A binder to the putative adhesin RP828 of Rickettsia prowazekii faced a problem of mixed chemistry. The site, built mostly from β-strands, presented aliphatic and aromatic side chains alongside several lysines, so a partner had to cover a nonpolar surface while accommodating positive charge. All structures and outcomes here were computed rather than measured, so every judgement of binding is a prediction based on a computational score.

Target sequence: ECIDNEWYLRADAGVAMFNKEQDKATGVKLKSNKAIPIDLGIGYYISENVRADLTLGTTIGGKLKKYGAATNTHFTGTNVSVSHKPTVTRLLINGYVDLTSFDMFDVFVGGGVGPALVKEKISGVSGLASNTKNKTNVSYKLIFGTSAQIADGVKVELAYSWINDGKTKTHNVMYKGASVQTGGMRYQSHNLTVGVRFGI

Starting minibinder, 80 residues: GIKMEKEPVKIAIDILKAIIKMFEEDLAEDEADEGVEPEDIEELKAGIKALKILLGILEALLEALDAEEAAEEAEEARNN

Backbone model:
């Protein structure tokens, strides 16, 4: 076996878009804004075409928000401004398999799984103060990408991933004397990332 | 040795610059919006800084590749 098994460090960042969701309290459909995924990791080339790594990452700066007429019973016909702001921190074990290579490029697929802390700040329901809830979930990732070796032991990567961070806790809020439920959003995101891997 | 390739680094730099520009526009909107909490603005700034650090790493790699290319050309000129 002519494989140079080595450890590597990685760093990557890019842009994430969470899937659209509906605010349960108001019925308003929320549009995703952009978020920033950031990952650091350490990994190992198991064989010529297989590697694994451990990544610590976060997705920050994103919002799901909308202003518009509410359709939920307690808010029907009322214009509301609603914001759900997720912040996700993940510790994932990831595996990758090279599918093909041509010239300087490798094309790979992979996946990962691990715990994630999902923090959700909900604000902007009329008369509601900001409210933050945390939940630890099992997060999964599917990843597809390409990389190129640019110098001895150094690779540059462009990748797409889909990440499922699970659901958040529900919030009970008071509106016009009624307790209504909000939160419980499912956070799934599409991510485009640029990264580097340094062999050590 | 392994060939050094600058083109993938240039592509990565261009993509990352576009991403940073997108988030800098978002930051400007948030800073103009009195309803956005200072904590949220600082979080976005931290994310943009992380993107810029990665950009700095890529630019340093490109500079290193340029320097190696220049050194190789100078050595070949001396040997011919």
């Amino acid at each position: 076996e002519c494989i140079d098994n080595e450890w590597y460090l990685r760093a990557d960042a890019g842009v994430a878009m969470f899937n659209k969701e509906q605010d349960k309290a108001t019925g308003v459909k929320l549009k995703s804004n952009k978020a920033i995924p950031i990952d650091l990791g350490i990994g190992y080339y198991i064989s010529e075409n297989v590697r694994a790594d451990l990544t610590l990452g976060t997705t920050i700066g994103g919002k799901l928000k909308k202003y518009g007429a509410a359709t939920n019973t307690h808010f029907t016909g009322t214009n509301v401004s609603v914001s759900h702001k997720p912040t996700v921190t993940r510790l994932l074990i990831n595996g990758y398999v090279d599918l093909t290579s041509f010239d300087m490029f490798d094309v790979f697929v992979g996946g990962g799984v691990g715990p994630a802390l999902v923090k959700e700040k909900i604000s902007g329901v009329s008369g509601l103060a900001s409210n933050t809830k945390n939940k630890t979930n099992v997060s999964y990732k599917l990843i597809f990408g390409t990389s190129a070796q640019i110098a001895d032991g150094v690779k540059v990567e462009l990748a797409y991933s889909w990440i499922n961070d699970g659901k958040t806790k529900t919030h009970n809020v008071m509106y016009k004397g009624a307790s209504v439920q909000t939160g419980g959003m499912r956070y799934q995101s599409h991510n485009l990332t640029v990264g580097v891997r340094f062999g050590i | 040795g392994i060939k050094m390739e600058k083109e993938p680094v240039k592509i990565a730099i261009d993509i990352l610059k576009a991403i940073i520009k997108m988030f800098e526009e978002d930051l400007a909107e948030d800073e103009a919006d009195e309803g956005v909490e200072p904590e949220d603005i600082e979080e976005l700034k931290a994310g943009i800084k992380a993107l810029k650090i990665l950009l700095g790493i890529l630019e340093a790699l490109l500079e290193a590749l340029d320097a190696e290319e220049a050194a190789e050309e100078a050595e070949e000129a001396r040997n011919n």

The binder laid two helices across the strands. Nonpolar residues such as Ile15, Phe23, Leu54 and Leu61 met the hydrophobic surface, while Asp26, Glu37, Asp40 and Glu43 formed salt bridges with target lysines. A script chose the edits, and each trial was compared with the baseline, the best design up to that point. Residues below belong to the binder unless assigned to the target.

The first trial put glutamate in place of Asp40, a second-helix residue that lay against target Lys85 and formed salt bridges with it and with target Lys121. The variant was about level with the baseline by the score and was not kept. Glu40 still touched target Lys85 but paired with target Lys63 instead, which suggested an exchange of comparable ionic contacts.

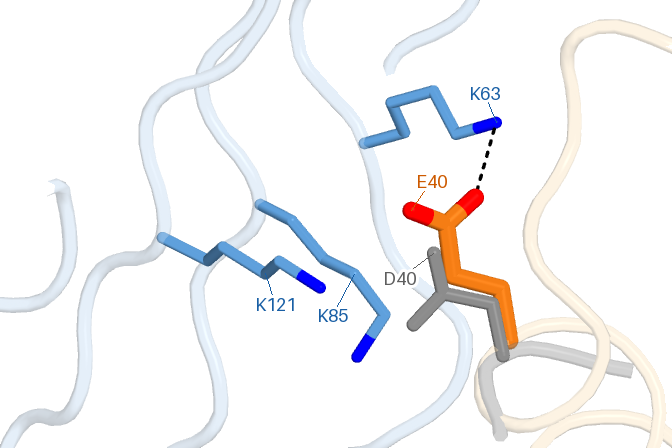
Glutamate (new, orange) in place of Asp40 (old, gray), with target Lys63, Lys85 and Lys121 in blue. Here and below, any dashes link polar atoms that lie close in one sampled model; a bond that most other predictions lack is treated as absent in the text.

Trial 2 combined valine in place of Pro8 with alanine in place of Glu75. Pro8, in the first helix, rested on target Met104, Phe105, Ala148 and Ile150, whereas Glu75, in the second, had no persistent target contact. This design was superior by the score and became the baseline. Val8 met the same residues, while Met4 gained contact with target Met104 and Glu5 with target Ile150. Valine may have suited the nonpolar patch while restoring a backbone amide hydrogen to the helix, but the contributions of the two edits could not be separated.

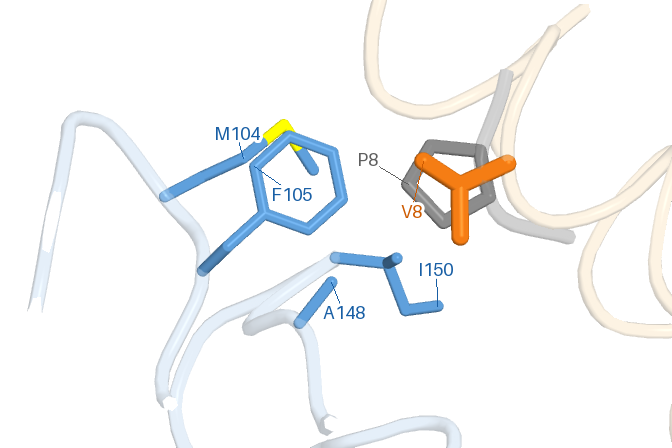
Valine in place of Pro8, with target Met104, Phe105, Ala148 and Ile150.

In trial 3, alanine stood in place of Lys6, a first-helix residue with no lasting hold on the target. The score scarcely distinguished the two designs, and the baseline stayed. Ala6 also lay off the interface, which probably explained the tolerance.

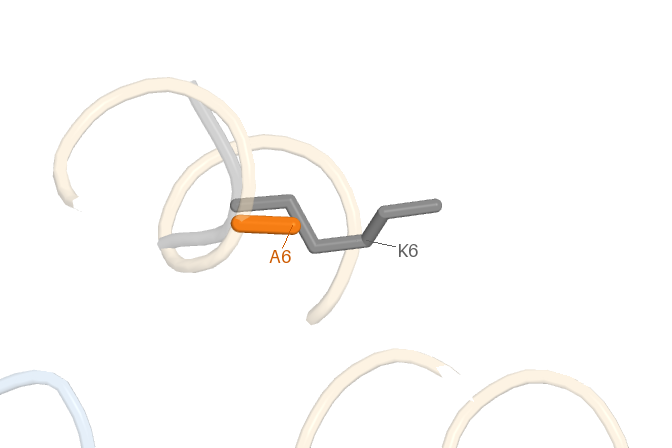
Alanine in place of Lys6, with no target residue near enough to draw.

Trial 4 introduced glycine in place of Ala18, a first-helix residue without a regular target partner, and aspartate in place of Glu37, which paired with target Lys121 from the loop between the helices. The result was a near tie, so neither edit was retained. Gly18 made no stable contact, and Asp37 preserved the salt bridge, apparently reaching well enough despite its shorter side chain.

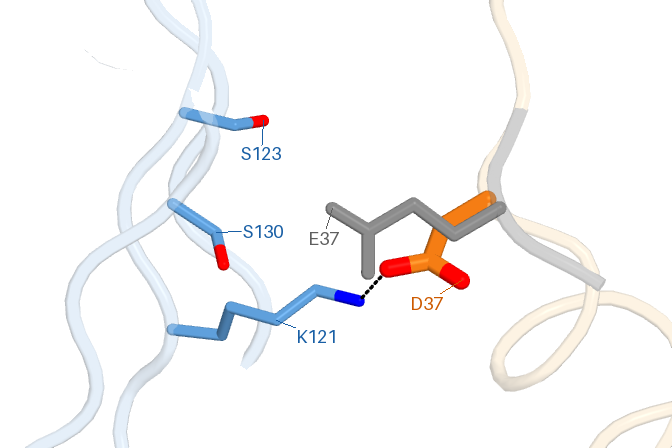
Aspartate in place of Glu37, with target Lys121, Ser123 and Ser130.

Trial 5 tested aspartate in place of Phe23, whose ring extended from the first helix over target Val15, Lys34, Ala35 and Ile36. By the score the variant was inferior, and it was discarded. Asp23 touched only target Ile36, and neighbouring Met22 lost target Val15. A small carboxylate presumably could not replace the ring's broad nonpolar cover, and it formed no compensating salt bridge with target Lys34.

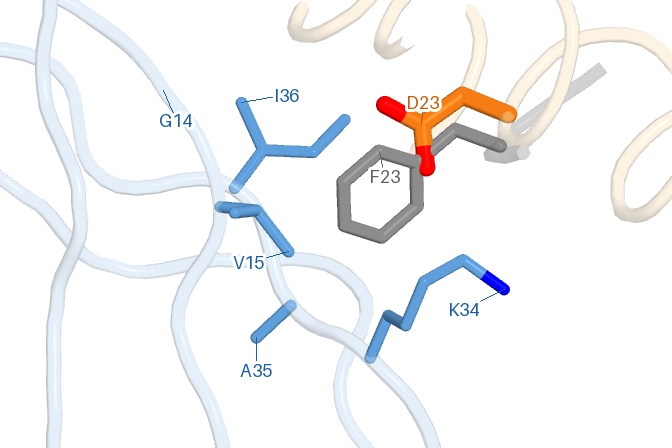
Aspartate in place of Phe23, with target Gly14, Val15, Lys34, Ala35 and Ile36.

Aspartate in place of Glu37, the partner of target Lys121, recurred in trial 6, now with valine in place of Ile57, which met target Val196 and Phe198 from the second helix. The pair scored about the same as the baseline and was set aside. Both shorter residues kept their partners, so each position seemed able to spare a carbon when its chemical character was conserved.

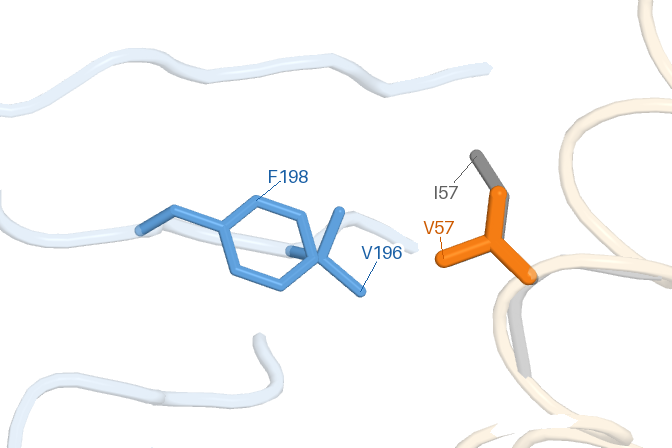
Valine in place of Ile57, with target Val196 and Phe198.

Trial 7 put glutamine in place of Leu51, a second-helix residue lying against target Ala13, Gly14 and Ile36. The design proved slightly superior by the score and was carried forward. Gln51 gave up target Ala13, kept target Ile36 and hydrogen-bonded to the backbone of target Gly14, while Leu54 and Leu58 gained contact with target Val196. The amide may have helped by satisfying a polar backbone group amid nonpolar side chains, which leucine could not do.

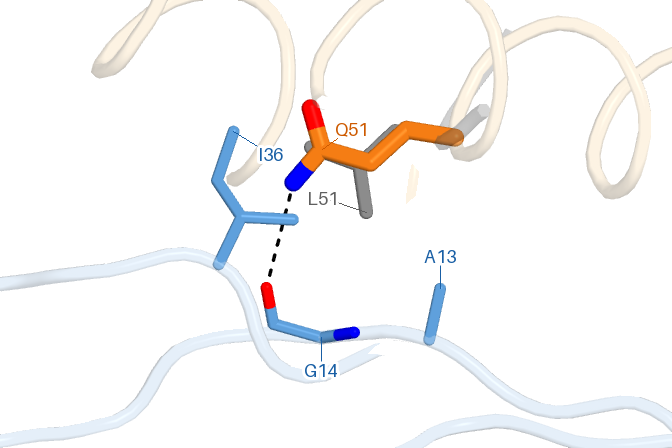
Glutamine in place of Leu51, with target Ala13, Gly14 and Ile36.

In trial 8, valine in place of Ile57 was tested alone, the isoleucine still resting on target Val196 and Phe198. The score was essentially unchanged, and isoleucine remained. Val57 held both contacts, supporting the inference that either branched side chain would serve.

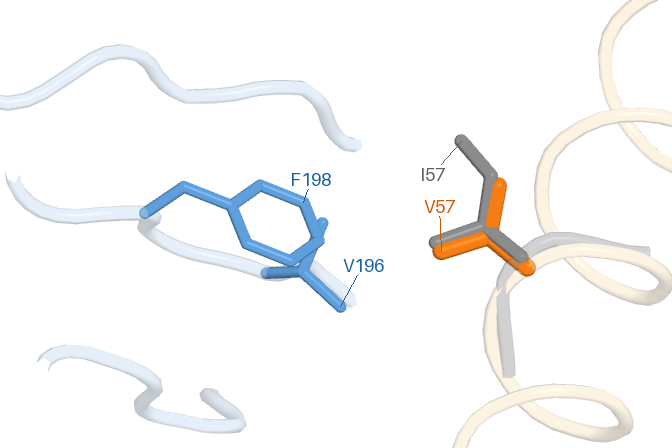
Valine in place of Ile57, shown beside target Val196 and Phe198.

Trial 9 brought tyrosine in place of Ile48, which only grazed target Ile36 from the second helix. The variant was far inferior by the score and was dropped. Tyr48 likewise only brushed that residue, while Asp40 lost its salt bridge to target Lys85, Glu43 its hydrogen bond to the backbone of target Gly61, and Leu54 its contact with target Val196. These scattered losses suggested that the bulky ring had disturbed the seating of the helix.

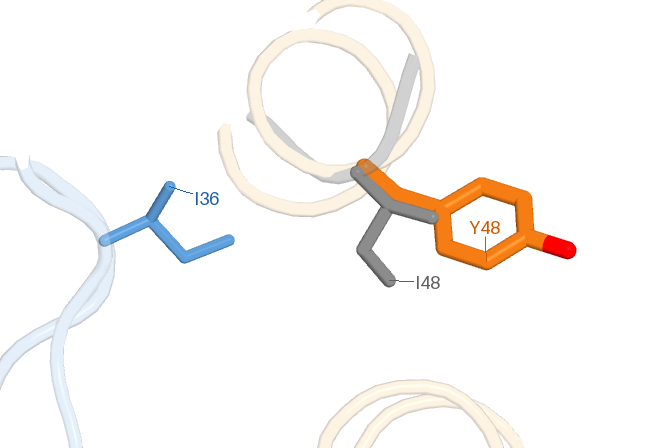
Tyrosine in place of Ile48, with target Ile36.

Trial 10 set asparagine in place of the adjacent Gly47, which had only marginal contact with target Ile36, Ile38 and Ile60. By the score this design was far inferior, and the baseline stood. Asn47 pressed against those isoleucines, but Glu43 lost its hydrogen bonds to target Gly61 and Thr87, and Ala50 parted from target Ile38. Glycine had probably allowed the helix to approach closely, whereas asparagine wedged a polar group against hydrocarbon.

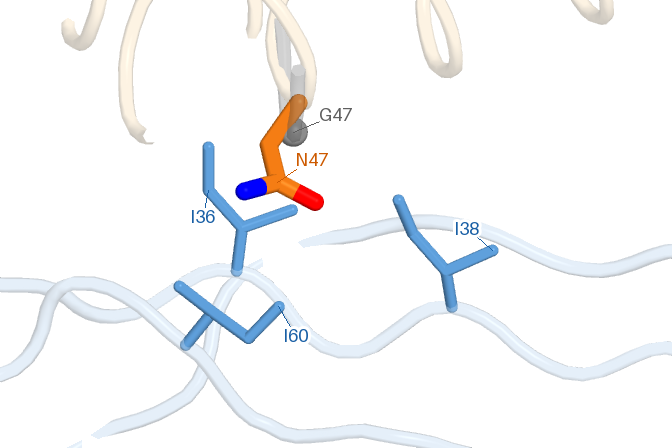
Asparagine in place of Gly47, with target Ile36, Ile38 and Ile60.

Trial 11 joined methionine in place of Val8 with phenylalanine in place of Leu44. Val8 had occupied the patch of target Met104, Phe105, Ala148 and Ile150, and Leu44, in the second helix, had skimmed target Ile36 and Gly61. The combination was inferior by the score and was not adopted. Met8 shifted to target Thr146, Ser147, Ala148, Val156 and Leu158, and Phe44 made fuller contact with the leucine's partners. Elsewhere, Met4 left target Met104 and Asp26 lost its salt bridge to target Lys34. The added bulk may have displaced the binder, although neither edit could be blamed individually.

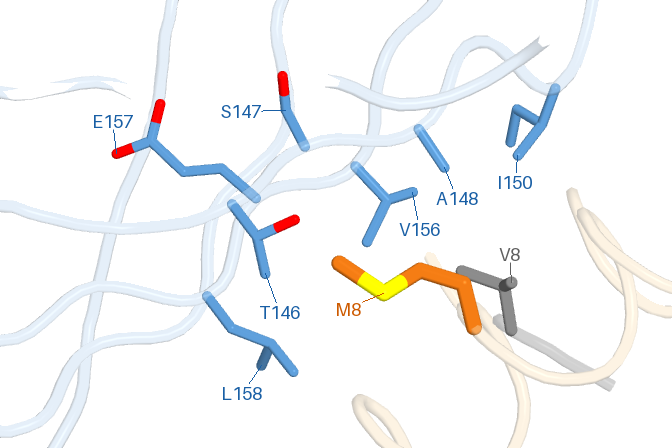
Methionine in place of Val8, with target Thr146, Ser147, Ala148, Val156 and Leu158 among the residues drawn.

Trial 12 examined tryptophan in place of Met4, which touched target Met104 near the start of the first helix. The designs were roughly equal by the score, so methionine stayed. Trp4 spread over target Met104, Phe105 and Ala148, but Val8 lost the first two and Glu5 lost the first. The indole appeared mainly to take over surface that its neighbours had already covered.

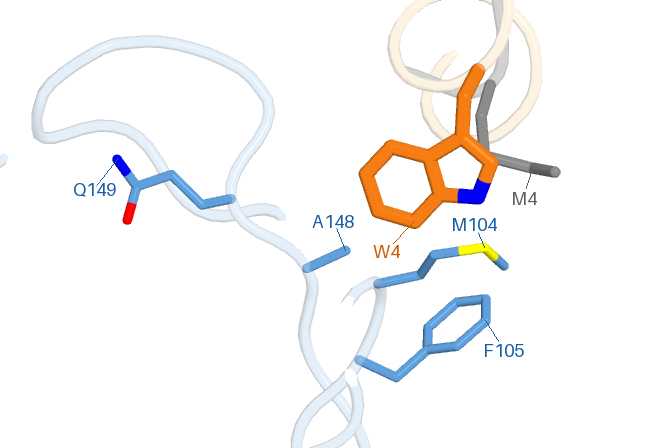
Tryptophan in place of Met4, with target Met104, Phe105, Ala148 and Gln149.

In trial 13, glutamate was put in place of Ala28, a first-helix residue lacking any sustained target contact. No appreciable difference in score followed, and the edit was left out. Glu28 found no steady partner either, so its charge probably had little bearing on the interface.

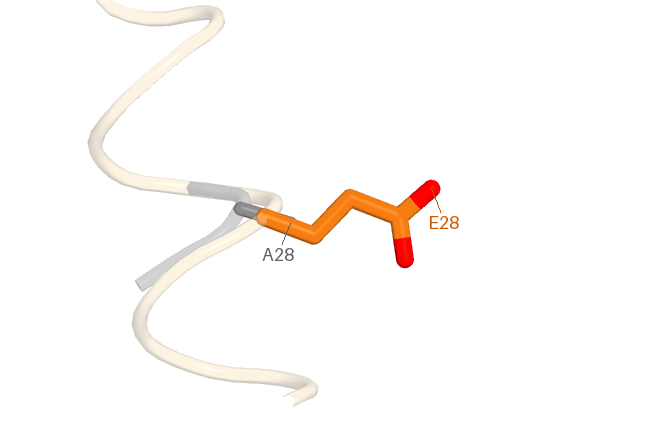
Glutamate in place of Ala28, with no target residue close enough to show.

Trial 14 tested aspartate in place of Ile53, a second-helix residue that did not consistently touch the target. The variant was slightly superior by the score and became the baseline. Asp53 remained off the interface, and Asp40 lost its salt bridge to target Lys85. The contacts did not explain the small gain.

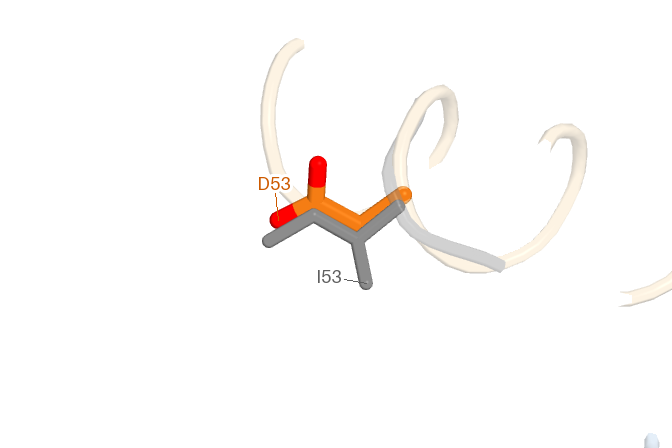
Aspartate in place of Ile53, with no target residue within drawing distance.

The best design overall thus carried Val8, Gln51, Asp53 and Ala75. It was far superior to the starting design by the score, and its interface was predicted with confidence.

Final sequence: GIKMEKEVVKIAIDILKAIIKMFEEDLAEDEADEGVEPEDIEELKAGIKAQKDLLGILEALLEALDAEEAAEEAAEARNN

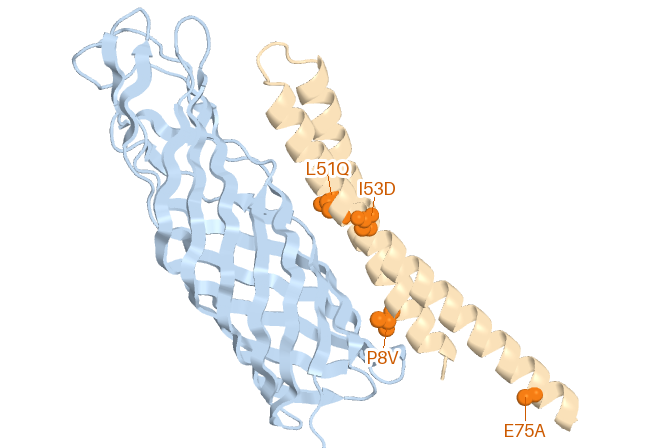
The final complex, with the target in pale blue, the binder in pale orange and the side chains that differ from the start as orange spheres.

The predictions favored a long nonpolar face supported by acidic residues. On the first helix, Val8 covered the patch around target Phe105 and Ile150, Ile15 and Ile19 continued the aliphatic surface, and Phe23 supplied a large ring over target Val15 and Ile36. On the second, Leu54, Ile57, Leu58 and Leu61 covered the region around target Val196 and Phe198, with valine tolerated at position 57 and a hydrogen-bonding glutamine slightly preferred at 51. Carboxylates at 26, 30, 37, 39, 40 and 43 met the target's lysines, and either acid served at 37 and 40. The predictions disfavored aspartate at 23 and the joint enlargement of residues 8 and 44. They weighed most heavily against asparagine at 47 and tyrosine at 48, both of which cost Glu43 its bond to the target backbone, and so favored keeping glycine and isoleucine where the second helix passed target Ile36.